# Minibinder variants against an ArsR family transcriptional regulator

The target is an ArsR family transcriptional regulator from Alphaproteobacteria.

Target sequence: MTDDQLDLIFKALSDSTRRRIIDHLSKRPAQSLFEVCAASVAEDGIALSRQTVSQHLAVLEKAGLIEIEWKGRTKAHSLSVSEDDIAAASWLTKYKPKGTKT

Starting binder: SRARRLAMIERIMDDPEFYGEMFDFAEPYIEEYRAEFERRLREAGVDVSPEELLAALEEARRTGTPPSRRVRIAFFLLVQTVEGQ

Structure prediction before any mutation:
């Protein structure tokens, strides 16, 4: 995993709204932009604009956290957690203090 | 609150670029969640059938005219049903 890829994953995960969007996407594959907007209202009570959600989805896509495909005329977004994403989530593990019982 | 969430969904439903997506959302999910959705419609006293909802959403997509308030309420109940709220 490159430093640029790690930066993208950390950026994607550093925003609470993007973490909620990830949670919504985990519930069903192939969700449209509208579905994400509607889920945010229904589950979180937060009205996110089309533009705001589109920008968040672009950040998630750039980090490799979602896959996008066309279903007819609509983009479908699916959560896609890679080995790089999992490695980023555990990145600090390599800095754990050594044991004091040697 | 429920009223606040309804107002938020109504603002989303005022965007004509979403009308096609609203129909595409409703059509399969009405089929999948019909029993629960119909139950919620009855409990809320909303006089819109699943079939009327689909027809109204198709008309909104075709004309660019926002759906009526009772249709918007019915659609919001469907969204809540699908999201498990």
């Amino acid at each position: 995993m490159t430093d640029d890829q790690l930066d993208l994953i950390f950026k994607a995960l550093s925003d609470s709204t993007r973490r909620r969007i990830i949670d919504h996407l985990s519930k069903r594959p192939a969700q449209s932009l509208f579905e994400v907007c509607a889920a945010s209202v229904a589950e979180d009570g937060i009205a996110l604009s089309r533009q705001t959600v589109s920008q968040h989805l672009a950040v998630l896509e750039k980090a490799g956290l979602i896959e996008i495909e066309w279903k007819g005329r609509t983009k479908a977004h699916s959560l896609s957690v890679s080995e790089d994403d999992i490695a980023a989530a555990s990145w600090l593990t390599k800095y754990k203090p050594k044991g004091t019982k040697t | 609150s429920r009223a606040r969430r309804l107002a938020m969904i109504e603002r989303i439903m005022d965007d004509p670029e979403f009308y096609g997506e609203m129909f595409d959302f409703a059509e399969p999910y009405i089929e999948e969640y019909r029993a629960e959705f119909e139950r919620r419609l009855r409990e809320a006293g909303v006089d819109v059938s699943p079939e009327e909802l689909l027809a109204a959403l198709e008309e909104a997509r075709r004309t660019g005219t926002p759906p009526s308030r009772r249709v918007r309420i019915a659609f919001f109940l469907l969204v809540q049903t699908v999201e498990g709220q």

All structures and binding outcomes here are computed predictions, with no affinity measurements behind them.

## 1. I9W

I9W leaves predicted binding about the same. In the binder's first helix, isoleucine rests against target A38 and V41. Tryptophan meets target F34 and A38 instead, while binder I12 picks up V41. This looks like an even trade of hydrophobic contacts, and the starting design remains the current lead.

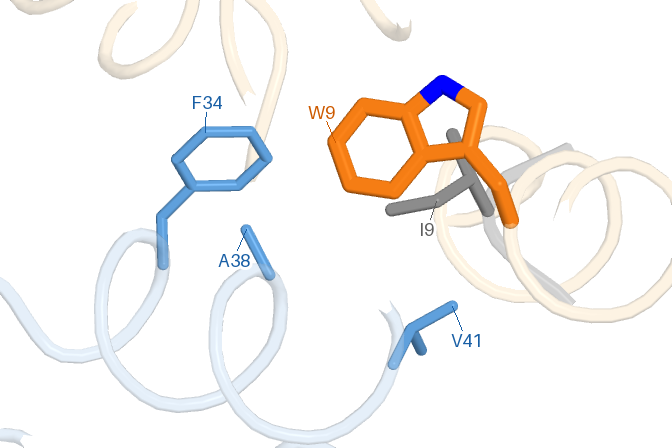
I9W, with the old side chain in gray, the new one in orange, and target F34, A38 and V41 in blue. The close-ups each come from a single predicted structure, whose polar contacts are dashed; the description keeps to bonds found in a majority of the models.

## 2. D15Q+D24Q

D15Q+D24Q makes no appreciable predicted difference and is not kept. In the current lead, loop residue D15 forms a salt bridge with target R50, and D24 in helix 2 grazes target T74. The mutant cannot be placed reliably on the target, so its contacts offer no explanation.

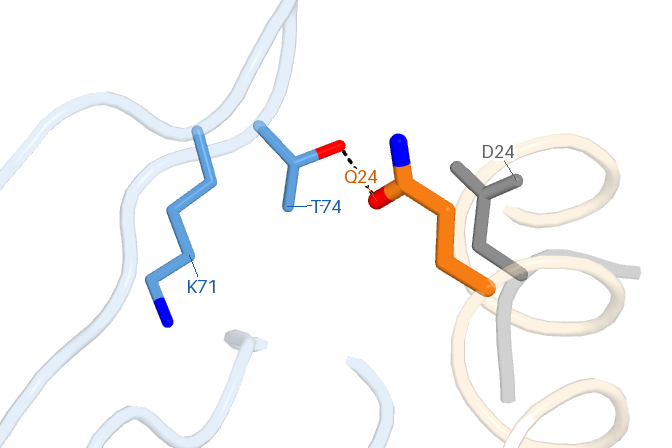
D24Q beside target K71 and T74.

## 3. Q85A

Q85A is predicted to bind worse and is dropped. The binder's terminal glutamine lies against target A42 and E43. Alanine may be too short to cover that surface, although the mutant's binding geometry is uncertain.

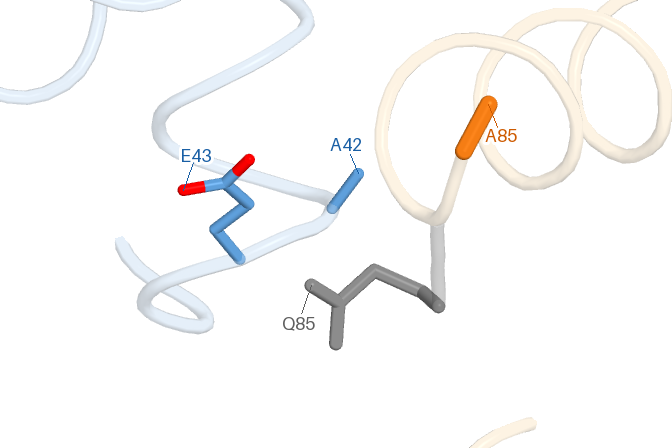
Q85A superimposed on the earlier pose, with target A42 and E43.

## 4. G84L

With G84L, predicted binding is essentially unchanged. The glycine, in the binder's tail, has no lasting contact with the target. Leucine reaches target E43, but binder Q85 lets go of A42 and E43. The changes plausibly cancel, and glycine stays.

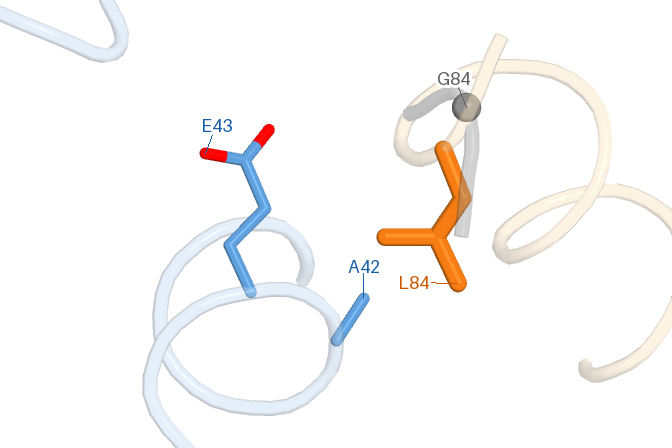
G84L near target A42 and E43.

## 5. E21R

E21R brings a predicted loss. From helix 2, the binder's glutamate touches target F34 and hydrogen-bonds to its backbone. Arginine is longer and positive, and its side chain donates hydrogen bonds where glutamate accepts them. It probably cannot fill the same role, though no dependable pose shows this. E21 is retained.

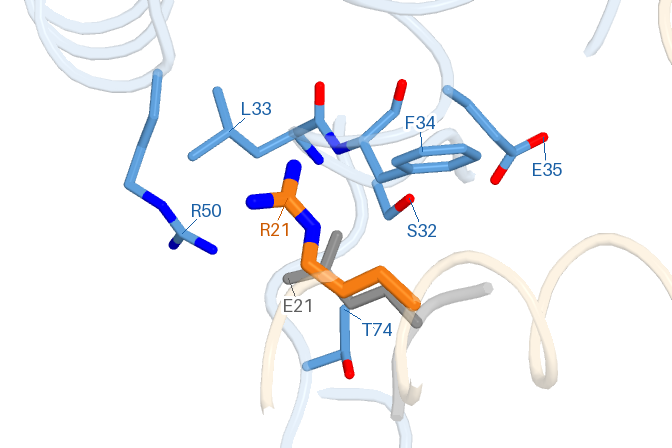
E21R overlaid on the earlier pose, with target S32, L33, F34, E35, R50 and T74.

## 6. D15Q

On its own, D15Q is predicted to bind worse and is set aside. Neutral glutamine cannot keep the salt bridge to target R50, which may be the cost. Yet the same replacement was tolerated alongside D24Q. Perhaps D24Q compensates, but neither mutant is modelled clearly enough to show how.

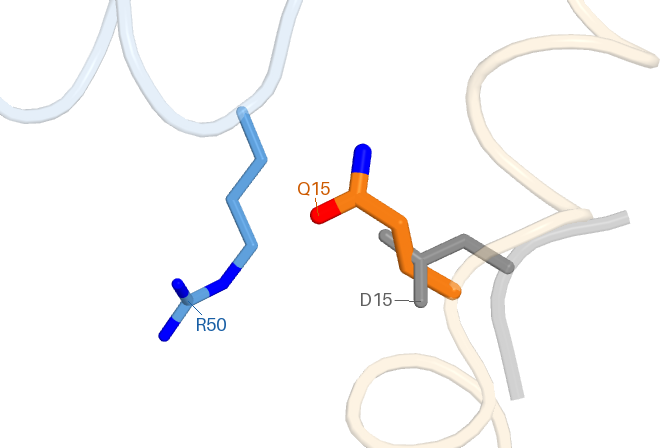
D15Q next to target R50.

## 7. M8E+F18L

The prediction for M8E+F18L is a loss, so neither is adopted. Binder M8 in helix 1 covers target V41, G45, I46 and A47, while F18 in helix 2 leans on target F34 and R50. A charge on a nonpolar patch could hurt, as could a smaller side chain beside F34. The pose is uncertain, and the effects cannot be separated.

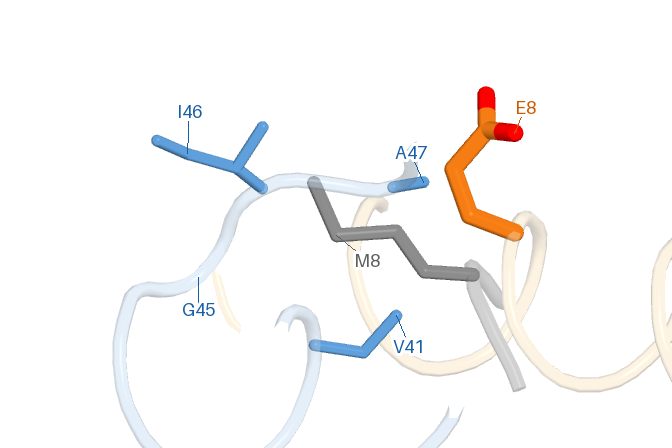
M8E with target V41, G45, I46 and A47.

## 8. F75W

F75W is predicted to bind worse, leaving the starting design as the current lead. Binder F75 reaches from helix 4 to target F34, which binder I12, F18, M22 and F25 also surround. The larger tryptophan may crowd this cluster, though the mutant yields no trustworthy pose.

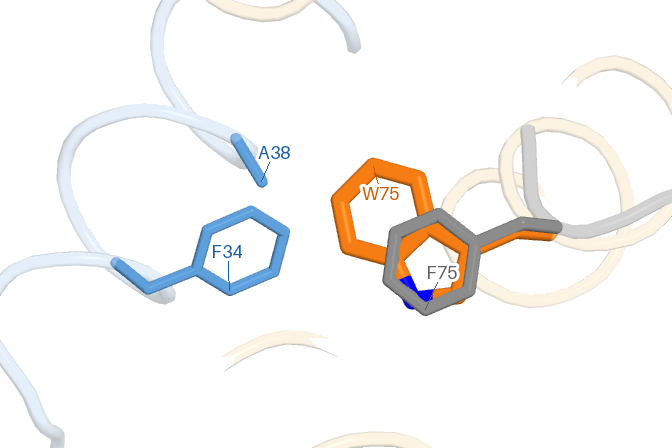
F75W placed on the earlier pose, with target F34 and A38.

## 9. E83F

E83F produces a large predicted gain. The glutamate in binder helix 4 forms a salt bridge with target R28, but also lies against A39, A42 and the negatively charged E43. Phenylalanine touches all of these and adds target A38, with small contact shifts elsewhere. Covering the alanines and relieving charge repulsion probably outweigh the lost salt bridge. This mutant becomes the current lead.

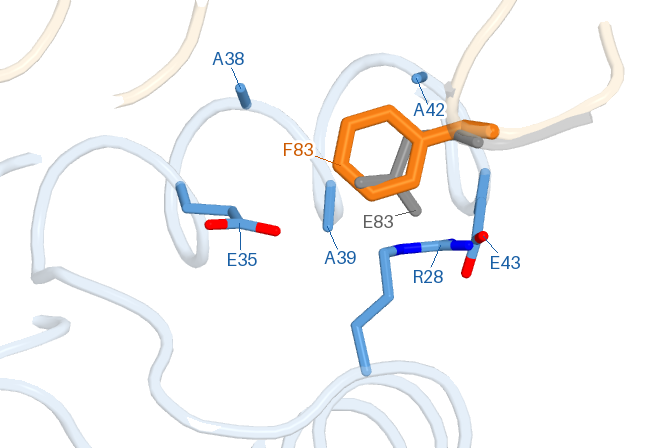
E83F among target R28, E35, A38, A39, A42 and E43.

## 10. F75W

Added to the E83F design, F75W gives a large predicted loss and is rejected. Binder F75 still contacts target F34 in the current lead, and the tryptophan mutant again has no well-defined placement. A loss in both backgrounds suggests little room for a bigger ring.

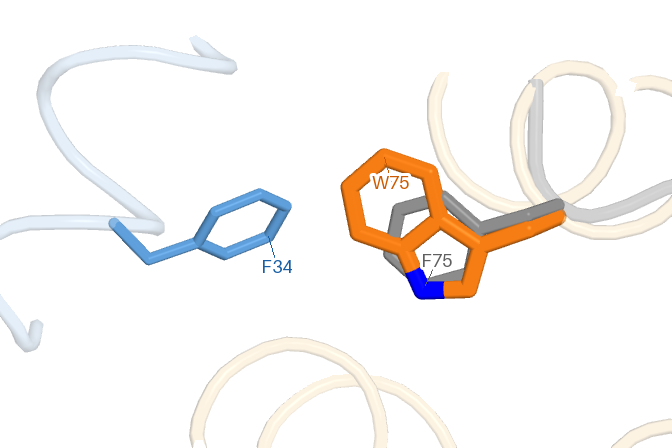
F75W superimposed on the earlier pose beside target F34.

## 11. E21D

E21D is predicted to bind worse, so glutamate stays. Aspartate preserves the charge, the contact with target F34 and the hydrogen bond to its backbone, but no longer touches target S32. Since it is one methylene shorter, reach seems to matter here as well as charge.

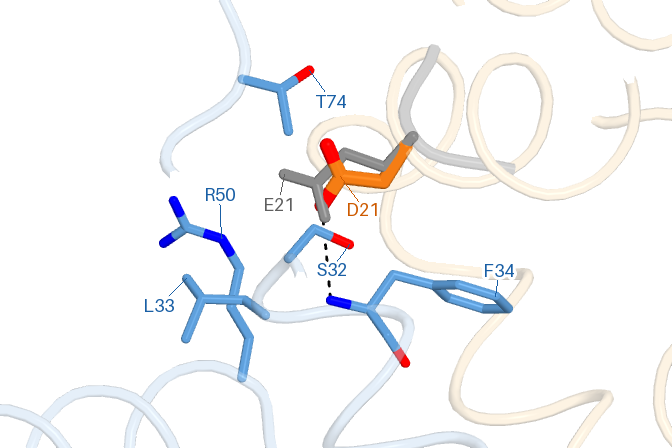
E21D with target S32, L33, F34, R50 and T74.

## 12. I9K+Q85L

I9K+Q85L results in a predicted loss and is not carried forward. Lysine gives up isoleucine's contacts with target A38 and V41 and only brushes G45 and A47. Leucine touches target A42 and E43 but cannot make glutamine's hydrogen bond to the A42 backbone.

The binder also shifts. Its R5 and M8 leave target V41 and R5 loses its bond to A42, while its F76 and V79 gain contacts along that target helix. Either replacement could be responsible.

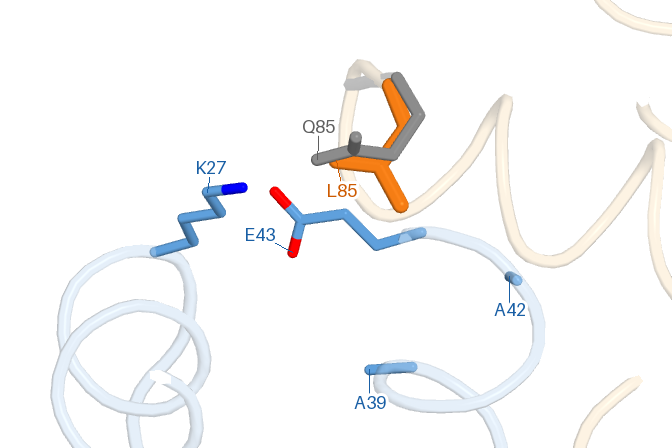
Q85L with target K27, A39, A42 and E43, the old binder overlaid on the new pose.

## 13. F18H

F18H is predicted to bind far better. In the current lead, binder F18 sits against target L33, F34, C37 and R50. Histidine keeps only F34 and R50, but adds a hydrogen bond to R50. A flat ring that can accept a hydrogen bond seems well suited to a spot bordered by both phenylalanine and arginine. The current lead now carries F18H+E83F.

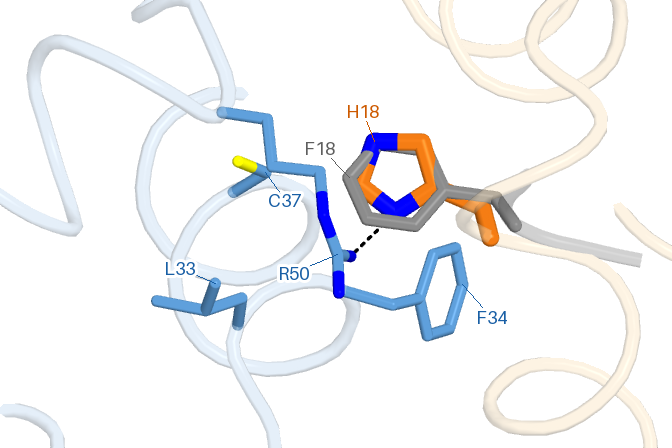
F18H beside target L33, F34, C37 and R50.

## 14. E21D+D24L

E21D+D24L leads to a large predicted loss and is discarded. Binder D21 keeps glutamate's contacts, which now include a salt bridge to target R50. L24 trades a salt bridge with target R73 and a hydrogen bond to T74 for nonpolar contact with K71 and T74. Elsewhere, binder E17 loses its salt bridge to R50, and Q85 leaves target A42. E21D was unfavorable alone in an earlier background, so the loss cannot be assigned to leucine.

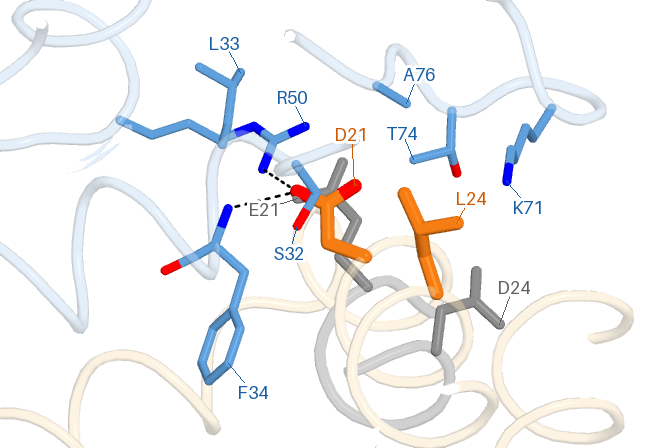
E21D+D24L with target S32, L33, F34, R50, K71, T74 and A76.

## 15. I9L+P28R

I9L+P28R yields a predicted gain, and both replacements join the current lead. Leucine keeps target A38 and exchanges V41 for F34. In binder helix 2, proline has no consistent target contact, whereas arginine hydrogen-bonds to the backbone of target P29 and A30 and forms a salt bridge with E35. Removing proline might also steady the helix. Neither replacement is tested alone, so the credit belongs to the pair.

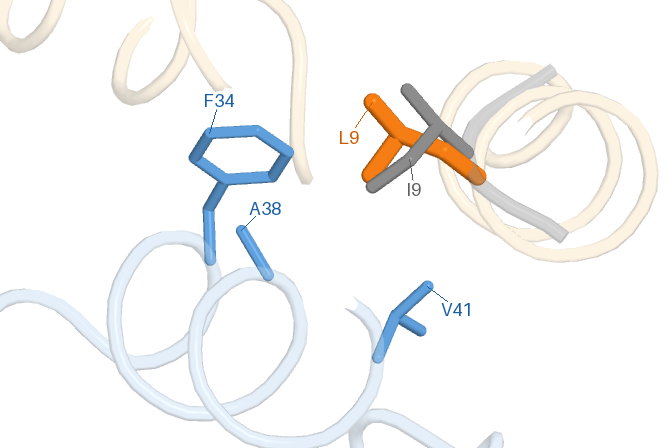
I9L with target F34, A38 and V41.

## 16. F25Y+F75W

F25Y+F75W is predicted to bind far worse and is not kept. Binder F25 in helix 2 touches target F34 and E35, but tyrosine retains only E35. W75 still meets F34. Although some contacts form elsewhere, binder E17 loses target R50 and binder E21 loses target S32. The earlier F75W mutants make tryptophan a likely contributor, while tyrosine's share is unknown.

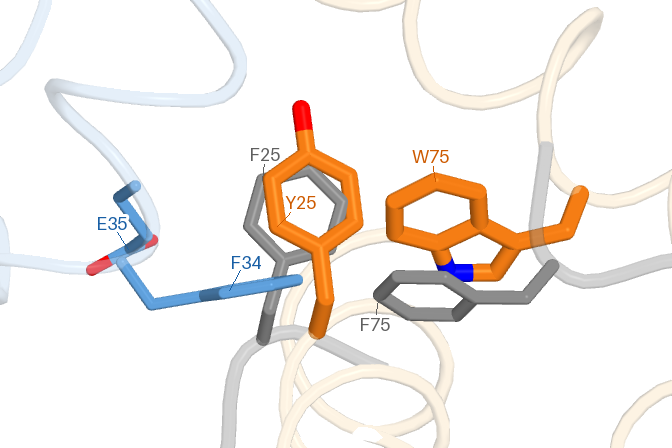
F25Y+F75W around target F34 and E35.

## The best design and what this target favors

The best design is mutant 15, which carries I9L+F18H+P28R+E83F and is predicted to bind far better than the start. Its interface is modelled with confidence.

Final sequence: SRARRLAMLERIMDDPEHYGEMFDFAERYIEEYRAEFERRLREAGVDVSPEELLAALEEARRTGTPPSRRVRIAFFLLVQTVFGQ

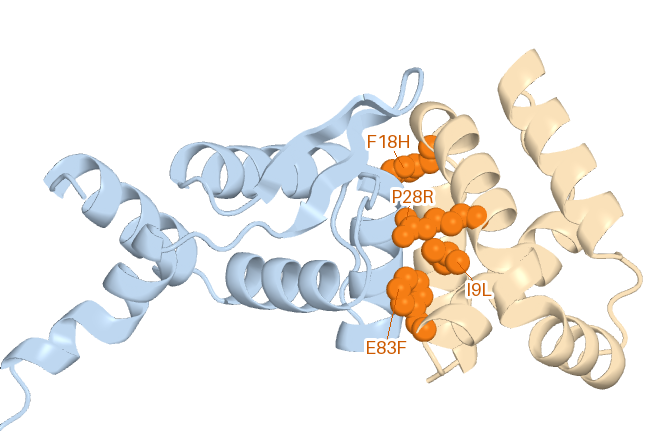
The final complex, with the target in pale blue, the binder in pale orange and side chains that differ from the start as orange spheres.

The predictions favor a snug hydrophobic enclosure for target F34, built from binder L9, I12, M22, F25 and F75. They also favor nonpolar cover along the same target helix, with binder M8 over V41 and a phenylalanine at binder position 83 over A38, A39 and A42.

Around this core, the preferred side chains are polar. Target R50 is met by a hydrogen-bonding histidine at binder position 18 and by glutamates at 17 and 21, the latter also bonding to the target's F34 backbone. Binder D24 hydrogen-bonds to target T74, and binder R5 to the backbone of V41 and A42. Arginine at binder position 28, favored together with L9, complements target E35.

The predictions argue against tryptophan at binder position 75, shortening or reversing the charge of E21, trimming Q85 to alanine, and placing an acid beside target E43. Charged residues at binder positions 8 and 9 also look risky, though that evidence comes only from paired replacements.